# Binder changes at the surface of a Capnocytophaga YopX domain protein

Target, a YopX protein domain-containing protein from Capnocytophaga: MSIINKIWKTEEKKLPCTNCIVFGNDNVIILDFVTYYESNTKKSSAEISPLCDTTISSILKYNPCENWVWVDIWNELIADGKQKFVCGEGSYGNEGFVACEDLEGNLIWGMFFDQTNPIAELKIIDNILIGITEHRESQIEINLKDITDIKFIIYDRD

Starting minibinder, 66 residues: DERYREDLALWKFLKKAKRLVDRAMWEVGMDNRDLQALYNFVDREVRETFERLERQEDDDRRRRRQ

The predicted pose of the binder on its target:
Amino acid sequence: MSIINKIWKTEEKKLPCTNCIVFGNDNVIILDFVTYYESNTKKSSAEISPLCDTTISSILKYNPCENWVWVDIWNELIADGKQKFVCGEGSYGNEGFVACEDLEGNLIWGMFFDQTNPIAELKIIDNILIGITEHRESQIEINLKDITDIKFIIYDRD
Amino acid sequence: DERYREDLALWKFLKKAKRLVDRAMWEVGMDNRDLQALYNFVDREVRETFERLERQEDDDRRRRRQ
Repeated sequence: MSIINKIWKTEEKKLPCTNCIVFGNDNVIILDFVTYYESNTKKSSAEISPLCDTTISSILKYNPCENWVWVDIWNELIADGKQKFVCGEGSYGNEGFVACEDLEGNLIWGMFFDQTNPIAELKIIDNILIGITEHRESQIEINLKDITDIKFIIYDRD
Repeated sequence: DERYREDLALWKFLKKAKRLVDRAMWEVGMDNRDLQALYNFVDREVRETFERLERQEDDDRRRRRQ
């Protein structure tokens, strides 16, 4: 059993404490998550992109302390009886995550985002998994045909 | 333990407080300096409280292995 699934299959679920996609086989894609704010318009935007590949073992080797975040599941969505998507919050208040489990509760992939706020609702539209944040101020969009294609849409104020 | 329960409750409260300040910044403007200062204070308190909880969990886990 992979390191990530030994942790994920406990009651205290954890993900790496960095912007990433972690796979059930301990492969990790580190994500670059950059936000922009324009003072004149008071509009925010964000870009998420793959930065590099690594593994859980490499992360643990190069960090003197375990670098995990505790995650709490707020909601779930079962897709066609084949996979379960879960979402929720991290440990520092303004973080969000989305994860995909098989029907046995094994992690297929998990995504941790250090700036989204908790993701409270999930839906699927046209192969896009959409996570809506707690106060409906933004949404994460994950292309289920290529999960490295991730968008974070920050809504305009009224 | 009473201290652990207090820190757990504080942690959960501070996470919510941080998000409320973040929501206010989103509505007013992310460049509001007073809200930035409040956000930074609450963020520090969240971090310190979680780190205390982590240390207690690590200590408890070590005792169970002995």

The binder is built on two helices joined by a loop. Helix 1 runs along the target's E89–N94 loop toward E134, H135 and R157. The connecting loop meets target Y37 and K42, and helix 2 lies against target Y92 and W70.

All binding outcomes here rest on computed assessments of predicted structures, and nothing is measured. Each trial alters the baseline, the best design so far. Changes always name binder residues.

## Trial 1

K15→L/R23→L is predicted to be severely damaging, and the binder cannot be placed reliably. In the baseline, K15 forms a salt bridge with target E89 and lies along S91–G93, while R23 hydrogen-bonds to the target's H135 backbone. Leucine can supply neither polar interaction, though either loss could be responsible.

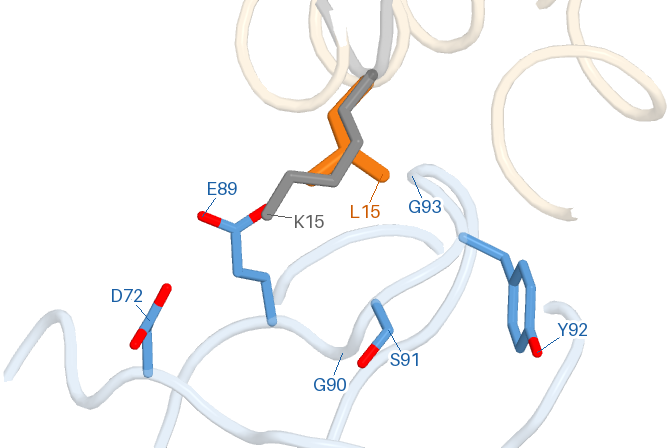
K15→L overlaid on the baseline pose near target E89 and S91–G93, with the old side chain gray, the new one orange and target residues blue. The close-ups each come from a single predicted structure, whose polar contacts are dashed; the text counts only contacts that most of the models share.

## Trial 2

K18→I/D22→S/F50→V is also predicted to be highly damaging, leaving the binding position uncertain. K18 normally hydrogen-bonds to target N94 and the Y92 backbone, D22 bonds to target N117, and F50 covers target W70, S91 and Y92. The replacements are shorter and probably weaken the hold of both helices at once.

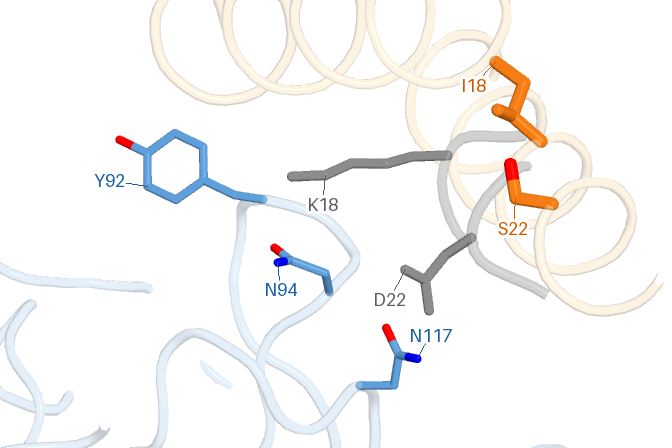
K18→I and D22→S overlaid on the baseline pose, with target Y92, N94 and N117.

## Trial 3

For R19→L/W26→Q, the prediction is heavy damage, with no dependable model of the complex. R19 bridges target E89 and E134 and donates a hydrogen bond to the G93 backbone, which leucine cannot do. Glutamine also gives up the broad ring that W26 lays against target E137 and R157.

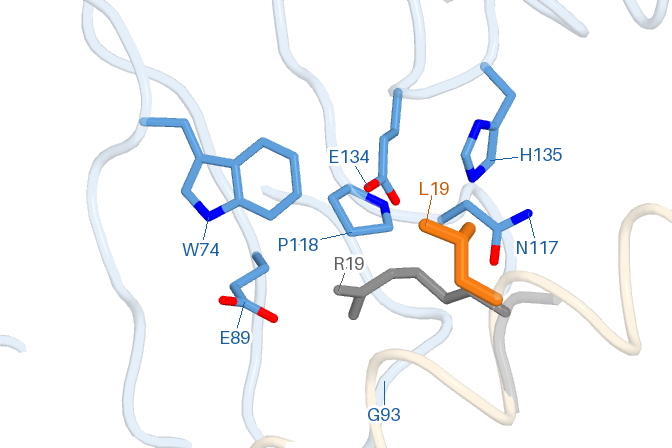
R19→L overlaid on the baseline pose, near target E89, G93 and E134.

## Trial 4

E57→Y/D58→A is predicted to be advantageous and becomes the baseline. E57 sits near a like charge, target E12. Tyrosine rests against both E12 and W70, plausibly replacing repulsion with useful packing. Position 58 has no steady contact either way, though its contribution is not isolated.

Elsewhere, binder Y4 gains a hydrogen bond to target E12, and K15 a salt bridge to target D72. Binder D22 loses its bond to target N117.

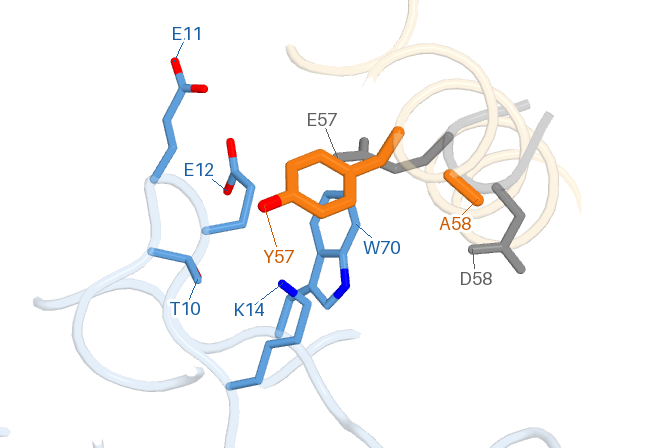
E57→Y and D58→A, with target E12, K14 and W70.

## Trial 5

K12→Q/K15→N/E27→R is predicted to be very damaging, and no trustworthy placement emerges. Binder K12 and E27 only graze target D72 and R157, respectively. K15 looks like the larger loss, since short, neutral asparagine cannot reproduce its salt bridges to target D72 and E89.

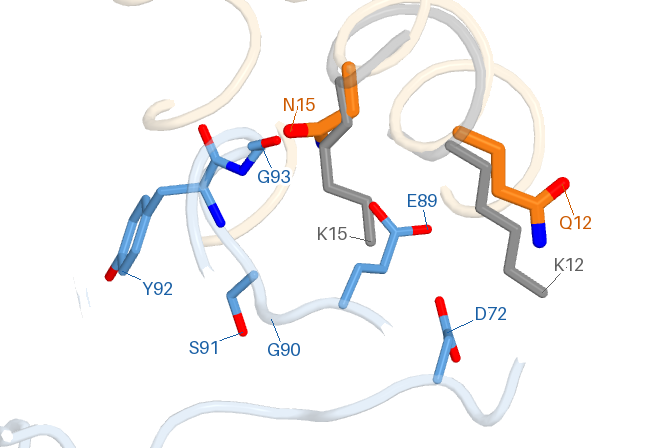
K15→N and K12→Q overlaid on the baseline pose, near target D72 and E89–G93.

## Trial 6

K18→L/E27→D/R61→Y is predicted to do severe damage, with the binder's position unresolved. E27 is peripheral and R61 has no steady partner. Leucine at 18 removes the amine that bonds to the target's Y92 backbone, which is the likeliest cause.

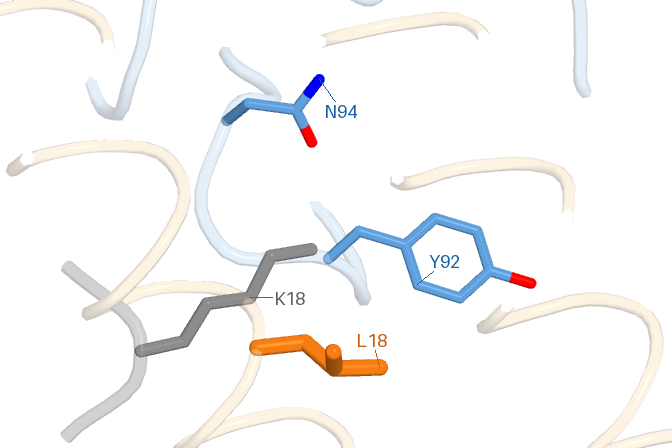
K18→L beside target Y92 and N94.

## Trial 7

Y4→R/R23→Q/A58→D is predicted to be damaging. R4 turns a hydrogen bond with target E12 into a salt bridge, but Q23 only brushes target H135, which R23 both bonds to and leans on. Position 58 stays clear of the target. The new charge pair may not make up for the lost H135 contact.

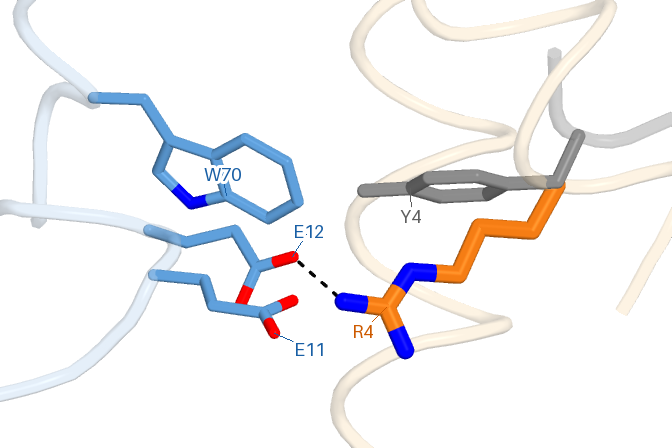
Y4→R near target E11, E12 and W70.

## Trial 8

With R47→M/E54→W, the predicted effect is strongly damaging. M47 keeps arginine's contact with target Y92, and W54 keeps glutamate's contact with W70 while adding target E66 and N67. These contacts do not explain so large a drop.

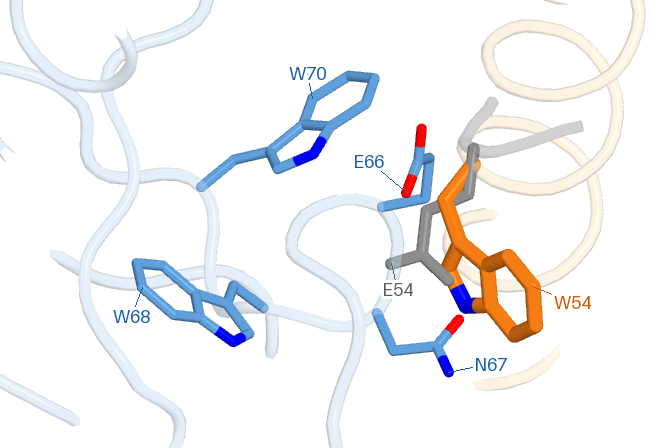
E54→W beside target E66, N67, W68 and W70.

## Trial 9

Y4→S/E54→R is predicted to be damaging. Serine loses the hydrogen bond to target E12, while R54 still lies against W70. Binder R61 now approaches the like charge of target K14, and K15 loses its packing against target E89. Several small costs may add up.

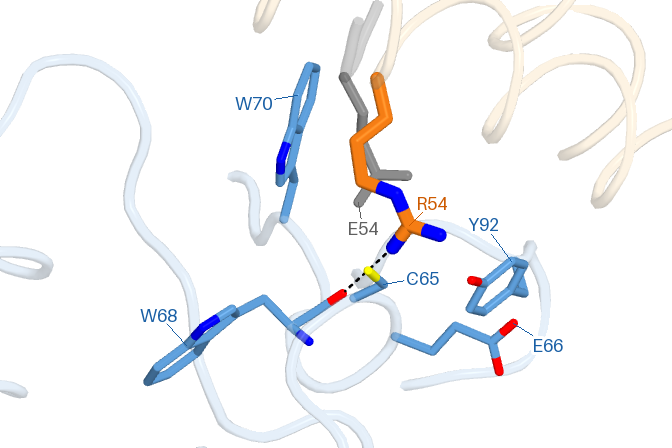
E54→R near target E66, W68, W70 and Y92.

## Trial 10

Y4→Q/R19→E is predicted to be severely damaging and yields no reliable complex. Y4's ring, which bonds to target E12 through its hydroxyl, is removed. The charge reversal probably matters more, as it puts a carboxylate where R19 bridges the target's acidic E89 and E134.

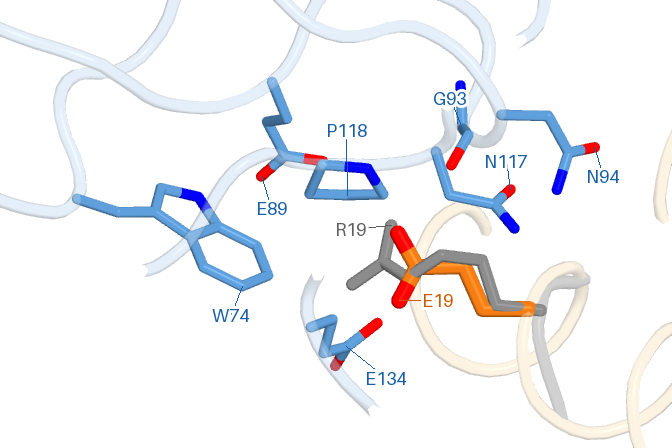
R19→E overlaid on the baseline pose, near target W74, E89, G93 and E134.

## Trial 11

K15→I/E27→R/R61→E is predicted to be highly damaging, with no clear binding position. E27 and R61 contribute little direct contact to the baseline. Isoleucine at 15 offers no charge to target D72 or E89 and no side-chain hydrogen bond to the G90 backbone.

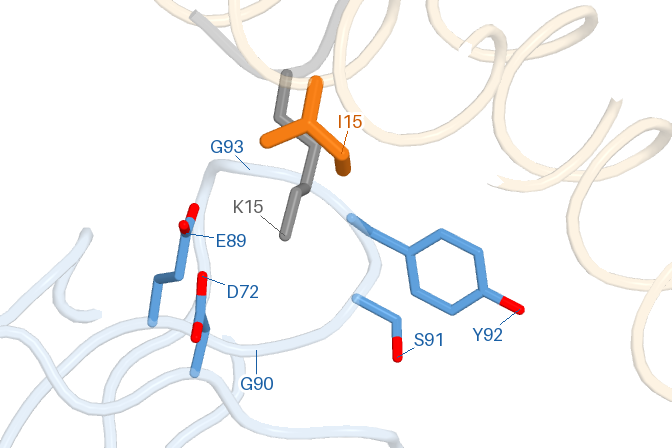
K15→I beside target D72 and E89–G93.

## Trial 12

Severe damage is likewise predicted for K15→I/E54→M, and the placement is again uncertain. Methionine could plausibly preserve E54's contact with target W70, so suspicion falls on the lost lysine. Leucine, asparagine and isoleucine at 15 all accompany large drops, although always alongside other changes.

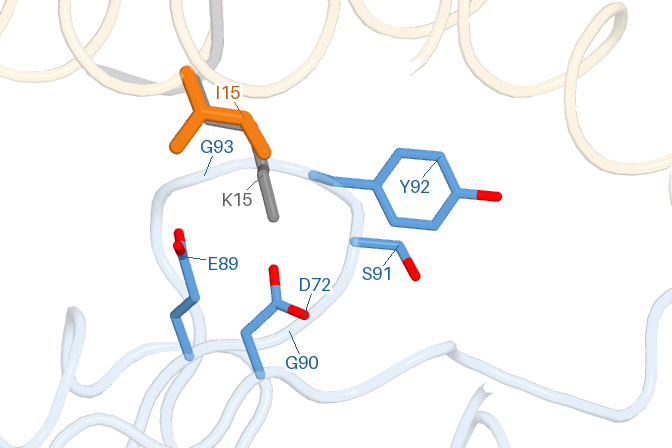
K15→I overlaid on the baseline pose, with target D72 and E89–G93.

## Trial 13

E27→K/M30→R/E54→W is predicted to be advantageous, and all three changes enter the baseline. W54 spreads from target W70 across K14, W68 and V69. K27 bonds through its backbone to target R157. R30 lies against target Y37 and makes a backbone hydrogen bond to it, where M30 has no steady contact in the preceding baseline. Binder D22 regains target N117, while the Y4–E12 and K15–D72 links to the target lapse.

W54 has different neighbors here than in trial 8, so its value may depend on placement and on the accompanying changes.

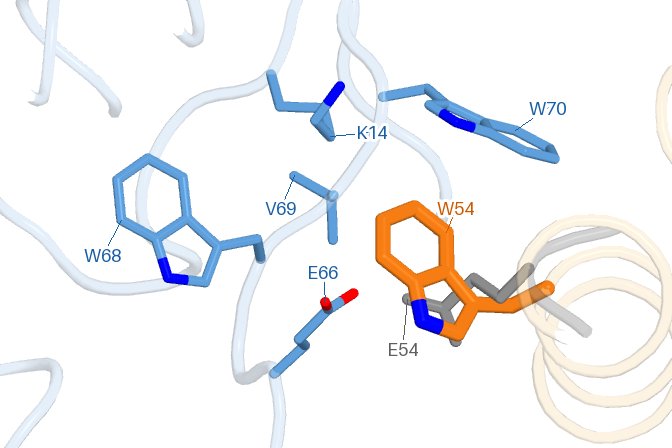
E54→W with target K14, W68, V69 and W70.

## Trial 14

R47→M/Y57→D is predicted to be damaging. M47 again stays against target Y92. Aspartate at 57 still touches target W70, but loses tyrosine's hydrogen bond to target K14 and returns a negative charge to the vicinity of E12. This fits the repulsion inferred in trial 4, though M47 appears in both this drop and that of trial 8.

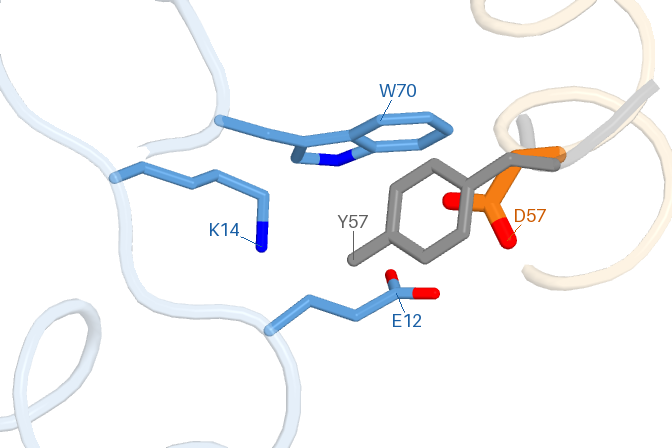
Y57→D near target E12, K14 and W70.

## Trial 15

The prediction for R23→F/W26→F is advantageous, and the pair is carried forward. F23 keeps the contact with target H135, now through an aromatic ring. F26 gives up tryptophan's contact with target D156 and its bond to the Y155 backbone, but nestles among E137, I154, Y155 and R157. Binder R19 also gains contact with target W74. A closer nonpolar fit may outweigh the lost bond, though neither change can be credited alone.

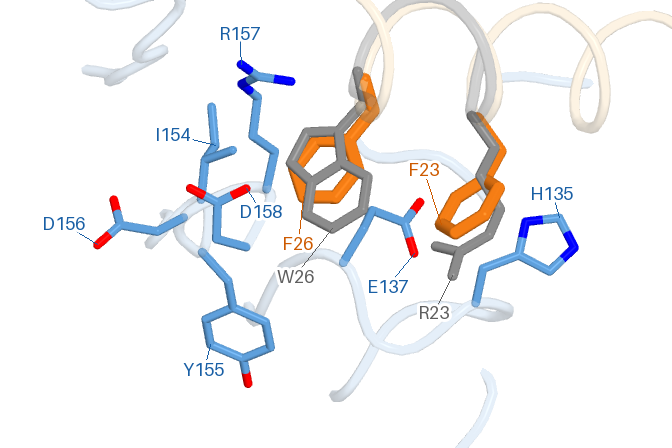
R23→F and W26→F, with target H135, E137, I154, Y155 and R157.

## Trial 16

K18→P/L53→D is predicted to be very damaging, and the complex cannot be modelled with confidence. Proline removes K18's hydrogen bonds to target Y92 and N94 and may kink helix 1. Aspartate puts a charge where L53 makes nonpolar contact with target W70.

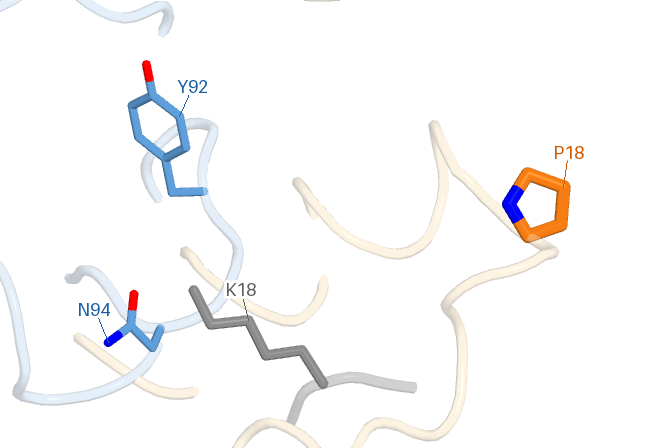
K18→P overlaid on the baseline pose, beside target Y92 and N94.

## Trial 17

F23→T/W54→H/Y57→L is predicted to be strongly damaging. T23 still touches target H135, but H54 trades broad packing for a hydrogen bond to the target's W68 backbone. L57 keeps W70 and loses target E12 and K14. The binder shifts, and R19 loses its salt bridge to target E89. Smaller side chains may no longer hold the helices in position.

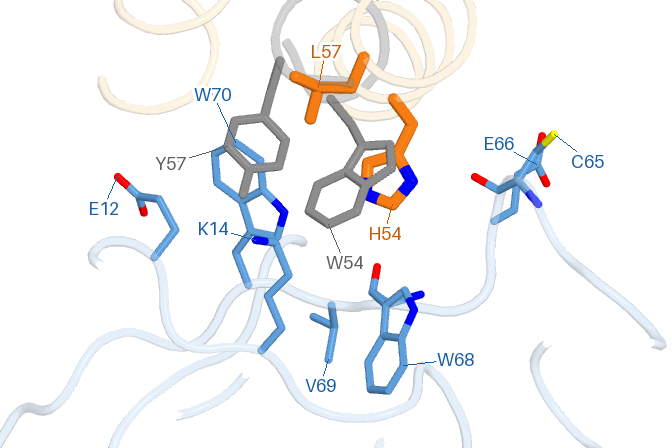
W54→H and Y57→L, with target E12, K14, W68, V69 and W70.

## Trial 18

Heavy damage is predicted for Y39→F/R47→W. Binder Y39 only skims target N94, and F39 has no steady contact. W47 loses arginine's contact with target Y92, perhaps because the rigid ring fits poorly where a flexible chain lies. Binder W11 also loses target W70, and R19 loses its bond to the target's G93 backbone.

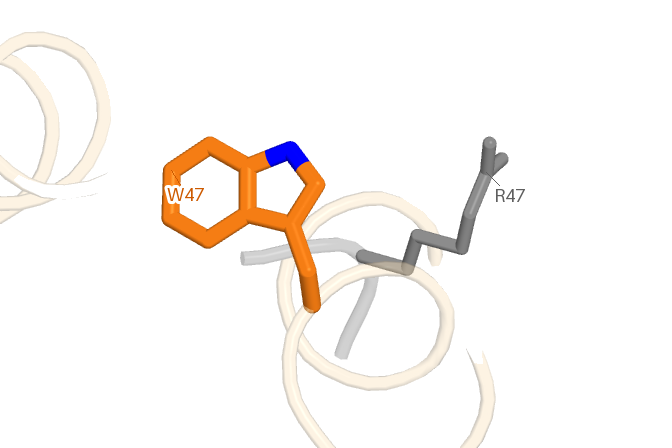
R47→W with the baseline binder overlaid on the new pose and no target residue close enough to draw.

## Trial 19

F26→N/R30→E/Y39→W is predicted to be severely damaging. None of the new residues holds a steady contact, so F26's patch around target I154 and R30's hold on target Y37 both disappear. The binder moves, breaking the bonds from K18 and D22 to target N94 and N117. This end of the interface may help position the middle.

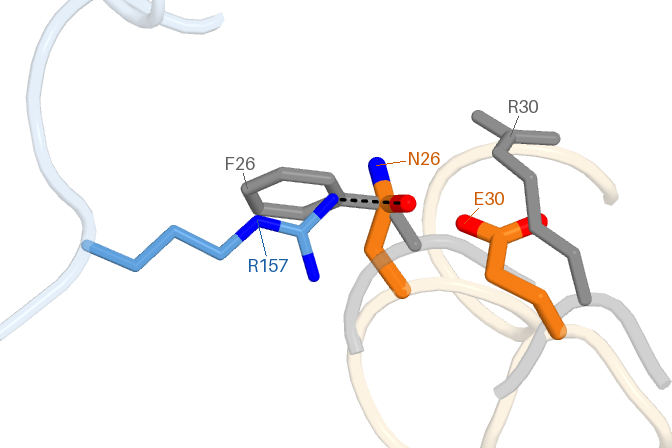
F26→N and R30→E near target R157, with the baseline binder overlaid on the new pose.

## The best design and what the target wants

The best design comes from trial 15 and carries R23→F/W26→F/E27→K/M30→R/E54→W/E57→Y/D58→A. Its predicted binding is far better than that of the starting design, and its interface is modelled with confidence.

Final sequence: DERYREDLALWKFLKKAKRLVDFAMFKVGRDNRDLQALYNFVDREVRETFERLWRQYADDRRRRRQ

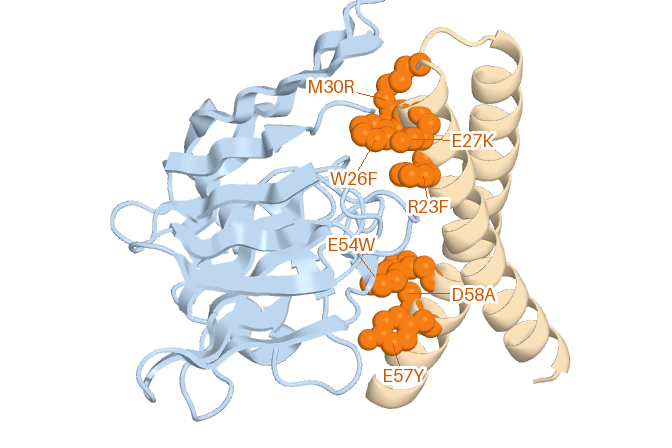
The whole final complex, with the target pale blue, the binder pale orange and side chains that differ from the start shown as orange spheres.

Because changes come in groups, the preferences at single positions are inferences. At the center, the predictions favor long, positive side chains on binder helix 1: K15 for target E89, R19 for E89 and E134, and K18 for hydrogen bonds to N94 and the Y92 backbone. Binder D22 adds a bond to target N117.

Around this core they favor rings. Binder W11, F50, W54 and Y57, together with L53, cover target W70 and its neighbors, while V46 and R47 lie against target Y92. At the other end, F23 meets target H135 and F26 fills the patch around I154. K27 links to target R157, and R30 and D31 hold the binder's loop against target Y37, with D31 also pairing with K42.

The predictions argue against removing the positive charges at 15, 18 and 19, placing an acid at 57 near target E12, using small or polar residues at 26, 50 or 53, and putting tryptophan at 47.